The target is a BrnT family toxin from Pseudomonadota, the toxin half of a bacterial toxin–antitoxin pair. The site spans its N-terminal stretch and the nearby helices, where hydrophobic side chains lie among acidic ones.

Target sequence: MQFEWDPSKALINMEKHGIDFEDAIYVFAAPTLEFPDTRKDYGETRIIALGILDGRVLVVVYTDRADVRRIISARKANDHEQRTYHAALARRSPPDC

The starting design is a helical minibinder of 86 residues: SLKDFAEVKEGHRQMHYDIYKLIYELSKNPKGQALIAEFVALQRSSTRVTRDLISNGKADEATKAAKEFGAKKAAIKAKFIEVKAQ

In silico complex, binder last:
Amino acid sequence: MQFEWDPSKALINMEKHGIDFEDAIYVFAAPTLEFPDTRKDYGETRIIALGILDGRVLVVVYTDRADVRRIISARKANDHEQRTYHAALARRSPPDC
Amino acid sequence: SLKDFAEVKEGHRQMHYDIYKLIYELSKNPKGQALIAEFVALQRSSTRVTRDLISNGKADEATKAAKEFGAKKAAIKAKFIEVKAQ
């Protein structure tokens, strides 16, 4: 899986949300909770991913084009989104070891 | 360790911001466009290599790779600054 993004959007995202896209891609090295982004007609399929990075839950929006994942935005999850992520992961935990 | 890797990423955040700002400023400059292409290629390679290492549990190797890629990004940043000064 390769990652790409528009450098102008990466700059805007760092100014707006304080999140570097180069860091955000590491949420995909761990489990994610993903939803289709149906809020608008973007002319492409966009996915909203909840994932964890360095103990923090992030919201990463992306679109896939063949073997390349294009990052569109990344921000901190709010309290509700963090609880949603952790609850989903707790349901996927193995039985008591 | 994953903590060491996170510290390297944190230490590079300002450099990445500075590079993106230079890219914005020099996007219509032909010498800038050549450097943008060089940086984008380096960034794609660095994120692929370090992400794969992290996914395979090789945090110490990912940290070493991140430092080496960071040095290459710093060299490109210096070239952007030279172009801007012209």

Every structure and outcome described here comes from computation, and none has been measured.

## Step 1: Positions 9 and 50

With tyrosine in place of Lys9 and tryptophan in place of Thr50 in the binder, computed binding goes down sharply. Both original residues meet the target's Tyr26, the lysine by packing from helix 1 and the threonine by hydrogen bonding from helix 2. The variant has no reliable predicted placement. Two large rings may crowd Tyr26, though this step cannot separate their effects.

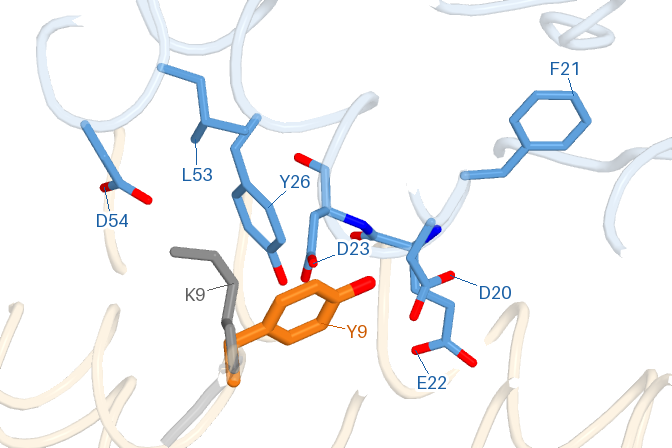
Tyrosine (orange) in place of Lys9 (gray), overlaid on the earlier pose, with target residues including Asp23, Tyr26 and Asp54 in blue. Only one of the repeated predictions is pictured each time, with dashes for its possible hydrogen bonds; only those that persist from model to model count as bonds in the text.

## Step 2: Positions 39 and 47

Tyrosine in place of Phe39 and alanine in place of Thr47, both in helix 2, send computed binding far up. Phe39 makes no consistent target contact, whereas Tyr39 hydrogen bonds to the target's Glu22. Thr47 rests against the target's Glu22 and Ile25, while alanine only grazes Ile25.

The binder's His16 and Tyr20 also gain hydrogen bonds to Glu22, and its Gln43 loses those to the target's Trp5 and Glu22. A better arrangement of donors around this acid may explain the gain, but neither change can be credited alone. Both carry forward in the current lead.

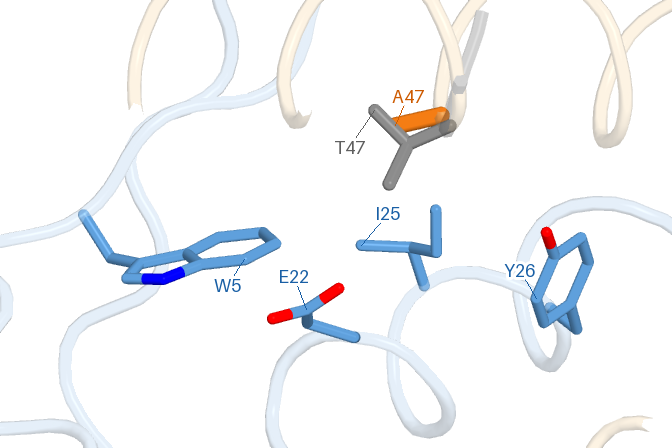
Alanine in place of Thr47, beside the target's Trp5, Glu22, Ile25 and Tyr26.

## Step 3: Position 16

Computed binding falls steeply with arginine in place of His16. From helix 1, histidine hydrogen bonds to the target's Asp20 and Glu22. Arginine forms salt bridges with the target's Asp20 and Asp23 but merely leans on Glu22. The fit of a compact hydrogen bonding group seems to matter more here than added charge.

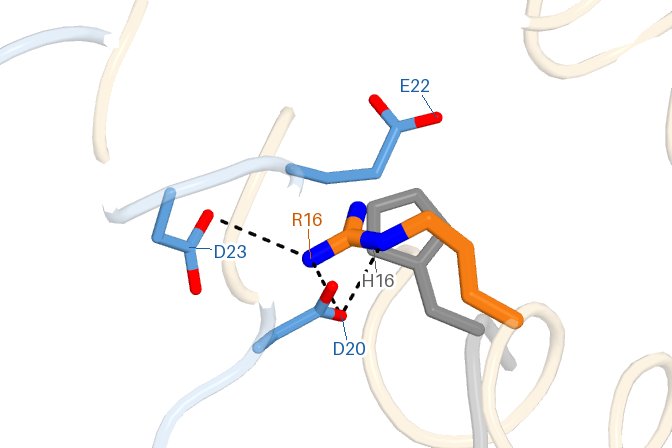
Arginine in place of His16, with the target's Asp20, Glu22 and Asp23.

## Step 4: Position 44

Valine in place of Arg44 takes computed binding far below the current lead. The arginine reaches from helix 2 to form a salt bridge with the target's Glu4. Short, uncharged valine cannot do that, which may be why no dependable complex is predicted.

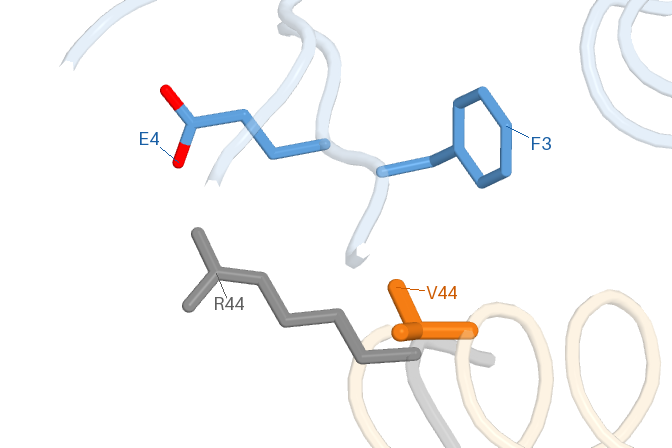
Valine in place of Arg44, near the target's Phe3 and Glu4.

## Step 5: Position 20

With valine in place of Tyr20, computed binding drops heavily. This helix 1 tyrosine hydrogen bonds to the target's Trp5 and Glu22 and lies against its Pro7, Ala10, Leu11 and Met14. The variant cannot be placed with confidence, probably because valine has neither the ring's reach nor its hydroxyl.

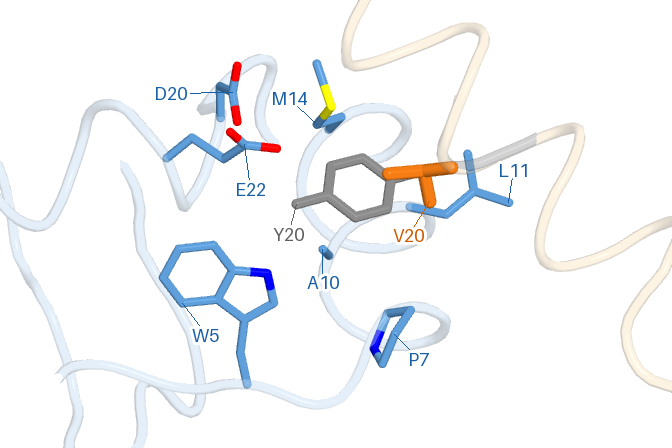
Valine in place of Tyr20, overlaid on the earlier pose by the target's Trp5, Pro7, Leu11 and Met14.

## Step 6: Position 20 again

Tryptophan in place of Tyr20 also brings computed binding down a long way. Tyrosine's broad set of contacts gives way to an uncertain pose, even though the replacement is aromatic. Since smaller and larger side chains both fare poorly, this spot appears to suit tyrosine's particular shape and hydroxyl.

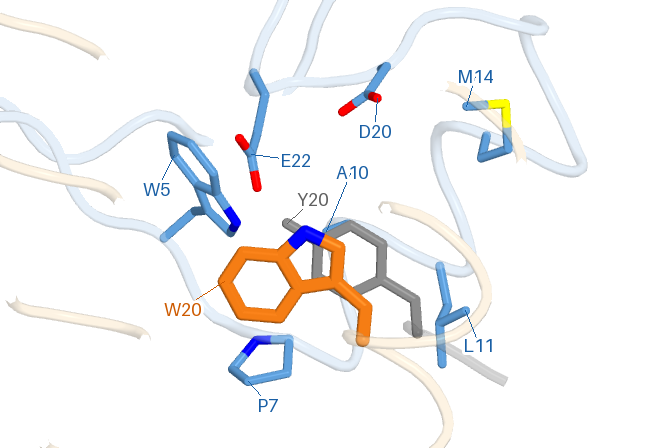
Tryptophan in place of Tyr20, among the target's Trp5, Pro7, Met14 and Glu22.

## Step 7: Position 17

Putting valine in place of Tyr17 lowers computed binding greatly. The helix 1 tyrosine covers the target's Leu11 and Met14 and hydrogen bonds to its Glu15. Valine is probably too short to cover that surface and has no polar tip, and no convincing pose emerges.

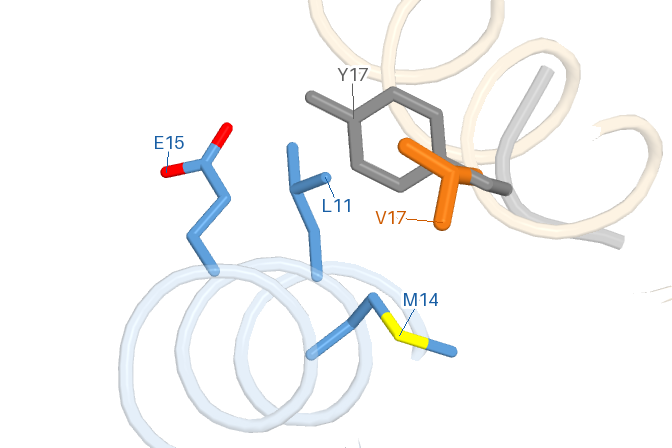
Valine in place of Tyr17, with the target's Leu11, Met14 and Glu15.

## Step 8: Position 17 again

Computed binding goes far down with proline in place of Tyr17. The same ring and hydroxyl are removed, and the binder's placement is again uncertain. Proline may also distort helix 1, although the valine result suggests that losing tyrosine is damaging enough.

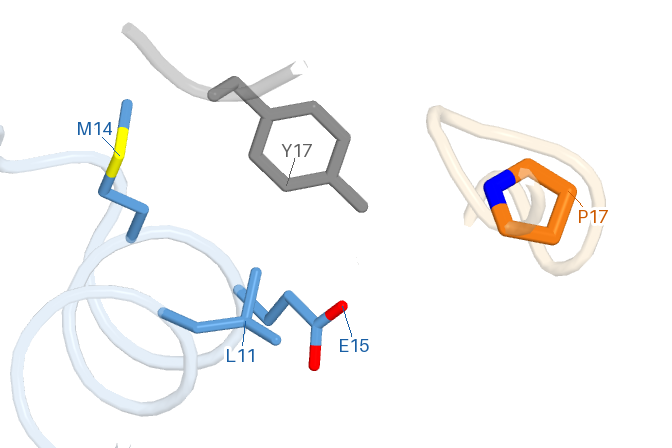
Proline in place of Tyr17, overlaid on the earlier pose by the target's Leu11, Met14 and Glu15.

## Step 9: Position 9

Tyrosine in place of Lys9, now by itself, cuts computed binding severely. In the current lead, the lysine lies against the target's Asp23 and Tyr26 and forms a salt bridge with its Asp54. The variant yields no trustworthy pose, suggesting that a bulky neutral ring is ill suited to this acidic patch. That could also account for the first step, leaving the effect of tryptophan at binder position 50 unknown.

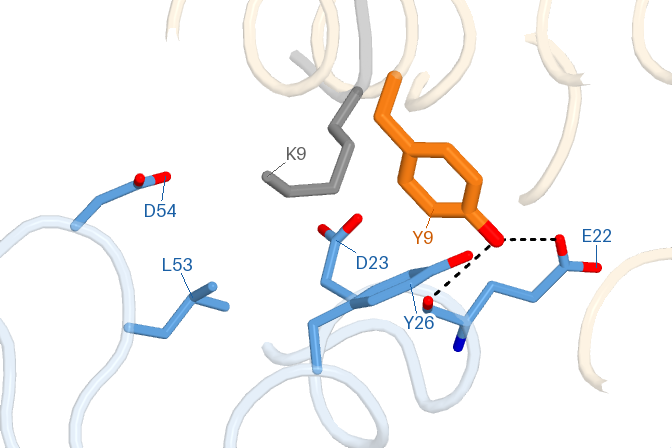
Tyrosine in place of Lys9, near the target's Asp23, Tyr26 and Asp54.

## Step 10: Position 9 again

With arginine in place of Lys9, computed binding goes up. Arginine keeps lysine's packing and its salt bridge to the target's Asp54, and adds one to the target's Asp23. Its broad, charged guanidinium group seems better able to serve both acids. Elsewhere, the binder's Tyr20 stops packing against the target's Glu22. Arg9 joins the current lead.

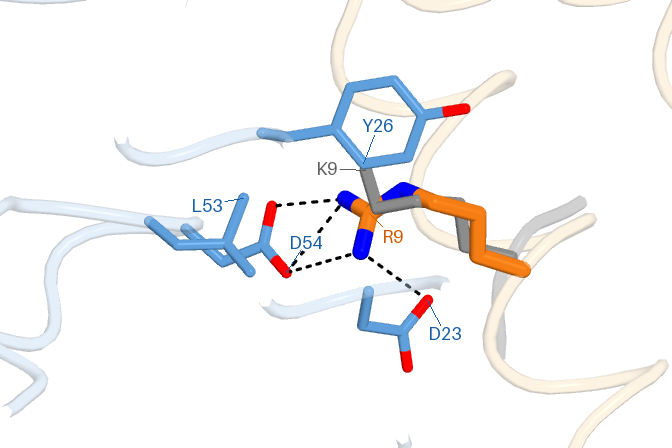
Arginine in place of Lys9, with the target's Asp23, Tyr26, Leu53 and Asp54.

## Step 11: Position 54

Tryptophan in place of Ile54 leaves computed binding about level. The helix 2 isoleucine sits against the target's Tyr26, while tryptophan only brushes that residue and nearby Ala29. The binder's Thr50 also loses its hydrogen bond to Tyr26. These contacts appear to tolerate some disturbance, and the current lead keeps Ile54.

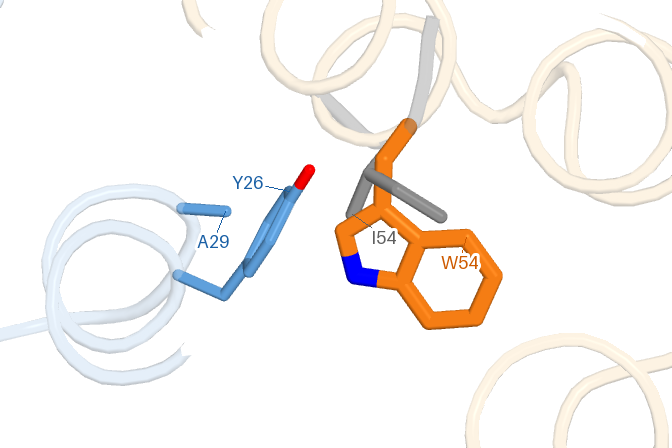
Tryptophan in place of Ile54, beside the target's Tyr26 and Ala29.

## Step 12: Position 21

Aspartate in place of Lys21 drives computed binding sharply down. Lysine's long chain extends from helix 1 to rest on the target's Leu11, and with aspartate the complex is no longer reliably predicted. Lost packing may contribute, as may a new negative charge facing an acidic site.

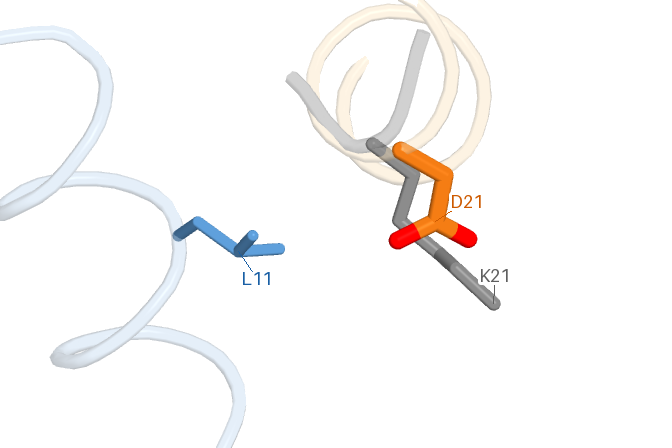
Aspartate in place of Lys21, overlaid on the earlier pose by the target's Leu11.

## Step 13: Position 73

With asparagine in place of Lys73, computed binding takes a large fall. The lysine reaches from helix 3 to pair with the target's Glu22. Asparagine is shorter and neutral, and the variant lacks a credible pose, suggesting that this salt bridge helps anchor the binder.

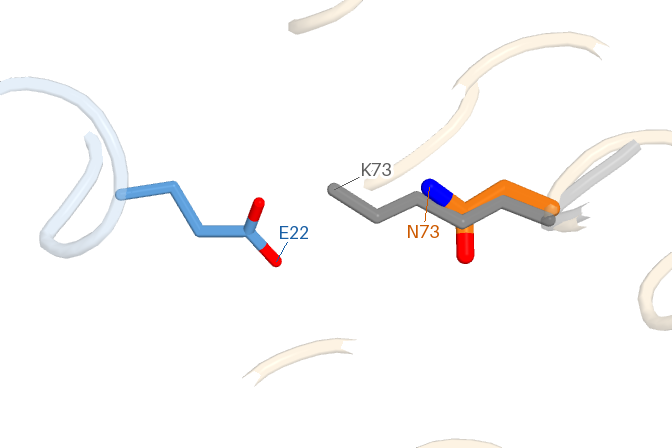
Asparagine in place of Lys73, overlaid on the earlier pose by the target's Glu22.

## Step 14: Position 43

Phenylalanine in place of Gln43 moves computed binding down. From helix 2, glutamine touches both Trp5 and Glu22 of the target, whereas phenylalanine keeps only Trp5. A polar amide is probably a better neighbour for that acid than a hydrophobic ring.

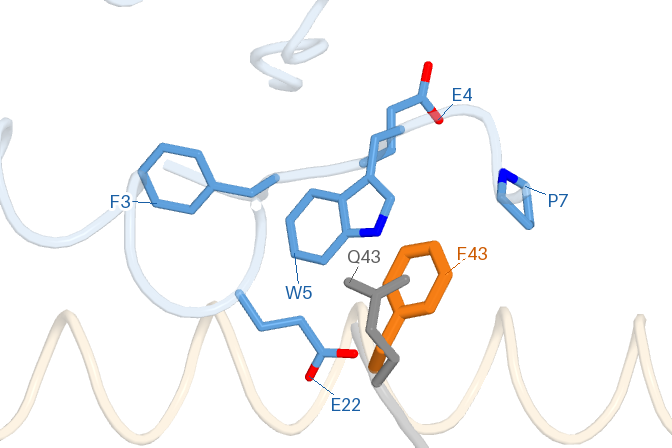
Phenylalanine in place of Gln43, near the target's Trp5, Pro7 and Glu22.

## Step 15: Back to position 9

Asparagine in place of Arg9 pulls computed binding far down. The salt bridges to the target's Asp23 and Asp54 disappear, and the shorter side chain scarcely reaches its Asp23 and Tyr26. Taken together, the variants here point to a need for both length and positive charge.

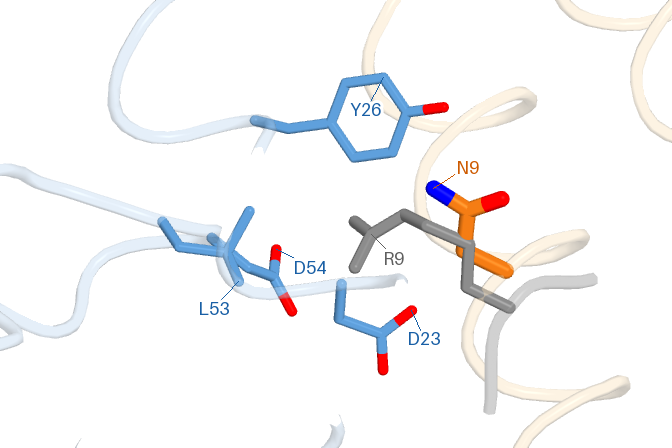
Asparagine in place of Arg9, with the target's Asp23, Tyr26, Leu53 and Asp54.

## Step 16: Position 39

With alanine in place of Tyr39, computed binding drops by a wide margin. The hydrogen bond to the target's Glu22 is gone, alanine makes no lasting target contact, and the binder adopts a different pose. Because ring and hydroxyl are removed together, the cost could reflect the binder's own packing as well as the missing bond.

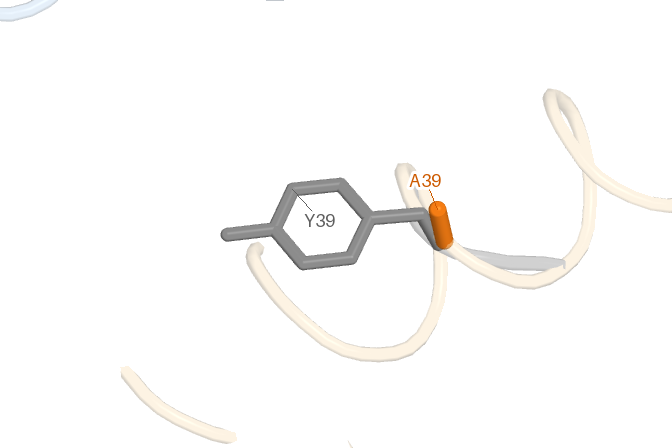
Alanine in place of Tyr39, with the earlier binder overlaid on the variant's pose.

## Step 17: Position 51

Phenylalanine in place of Arg51 raises computed binding. The helix 2 arginine contacts the target's Phe3 and Tyr26. Phenylalanine keeps both and adds the target's Met1, Ile25, Phe28 and Ala29, a hydrophobic patch that plausibly prefers a ring to a charge.

The binder's Gln43 regains its hydrogen bond to the target's Trp5, and its Arg48 settles against the target's Gln2. Its Asp52 also hydrogen bonds to the backbone of the target's Met1, while its Tyr20 loses the bond to the target's Glu22. Phe51 is kept.

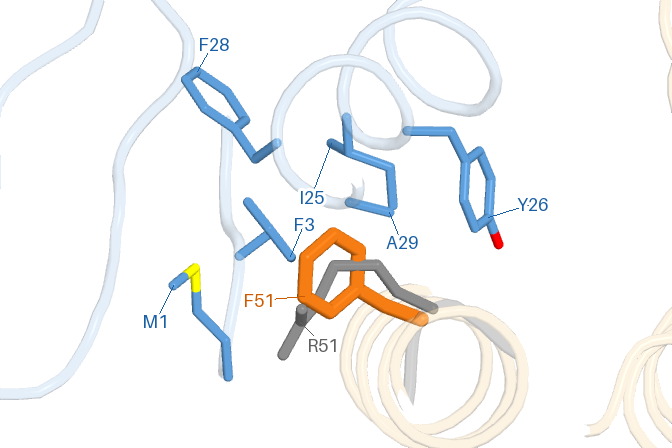
Phenylalanine in place of Arg51, among the target's Met1, Phe3, Ile25, Tyr26, Phe28 and Ala29.

## What this target wants

The best design overall carries Arg9, Tyr39, Ala47 and Phe51, with a confidently modelled interface and computed binding far above the start.

Final sequence: SLKDFAEVREGHRQMHYDIYKLIYELSKNPKGQALIAEYVALQRSSARVTFDLISNGKADEATKAAKEFGAKKAAIKAKFIEVKAQ

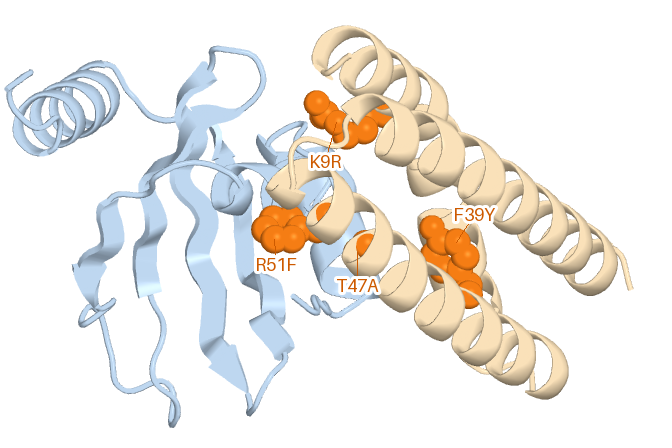
The whole final complex, with the target in pale blue, the binder in pale orange and side chains that differ from the start as orange spheres.

The predictions favor long, positive binder side chains opposite the target's acids: Arg9 for Asp23 and Asp54, Arg44 for Glu4, and Lys73 for Glu22. Around the target's Glu22 they also favor the binder's hydrogen bonding His16 and Tyr39, with polar Gln43 nearby. Small Ala47 fits this arrangement, though its own contribution is untested.

On the hydrophobic surfaces, the predictions favor aromatic binder residues: tyrosines at 17 and 20 over the target's Leu11 and Met14, and phenylalanine at 51 by the target's Phe3 and Phe28. Binder position 54 appears more forgiving. They argue against shortening either helix 1 tyrosine or Tyr39, removing the positive charges that pair with acids, and placing arginine at 16, tryptophan at 20, aspartate at 21 or phenylalanine at 43.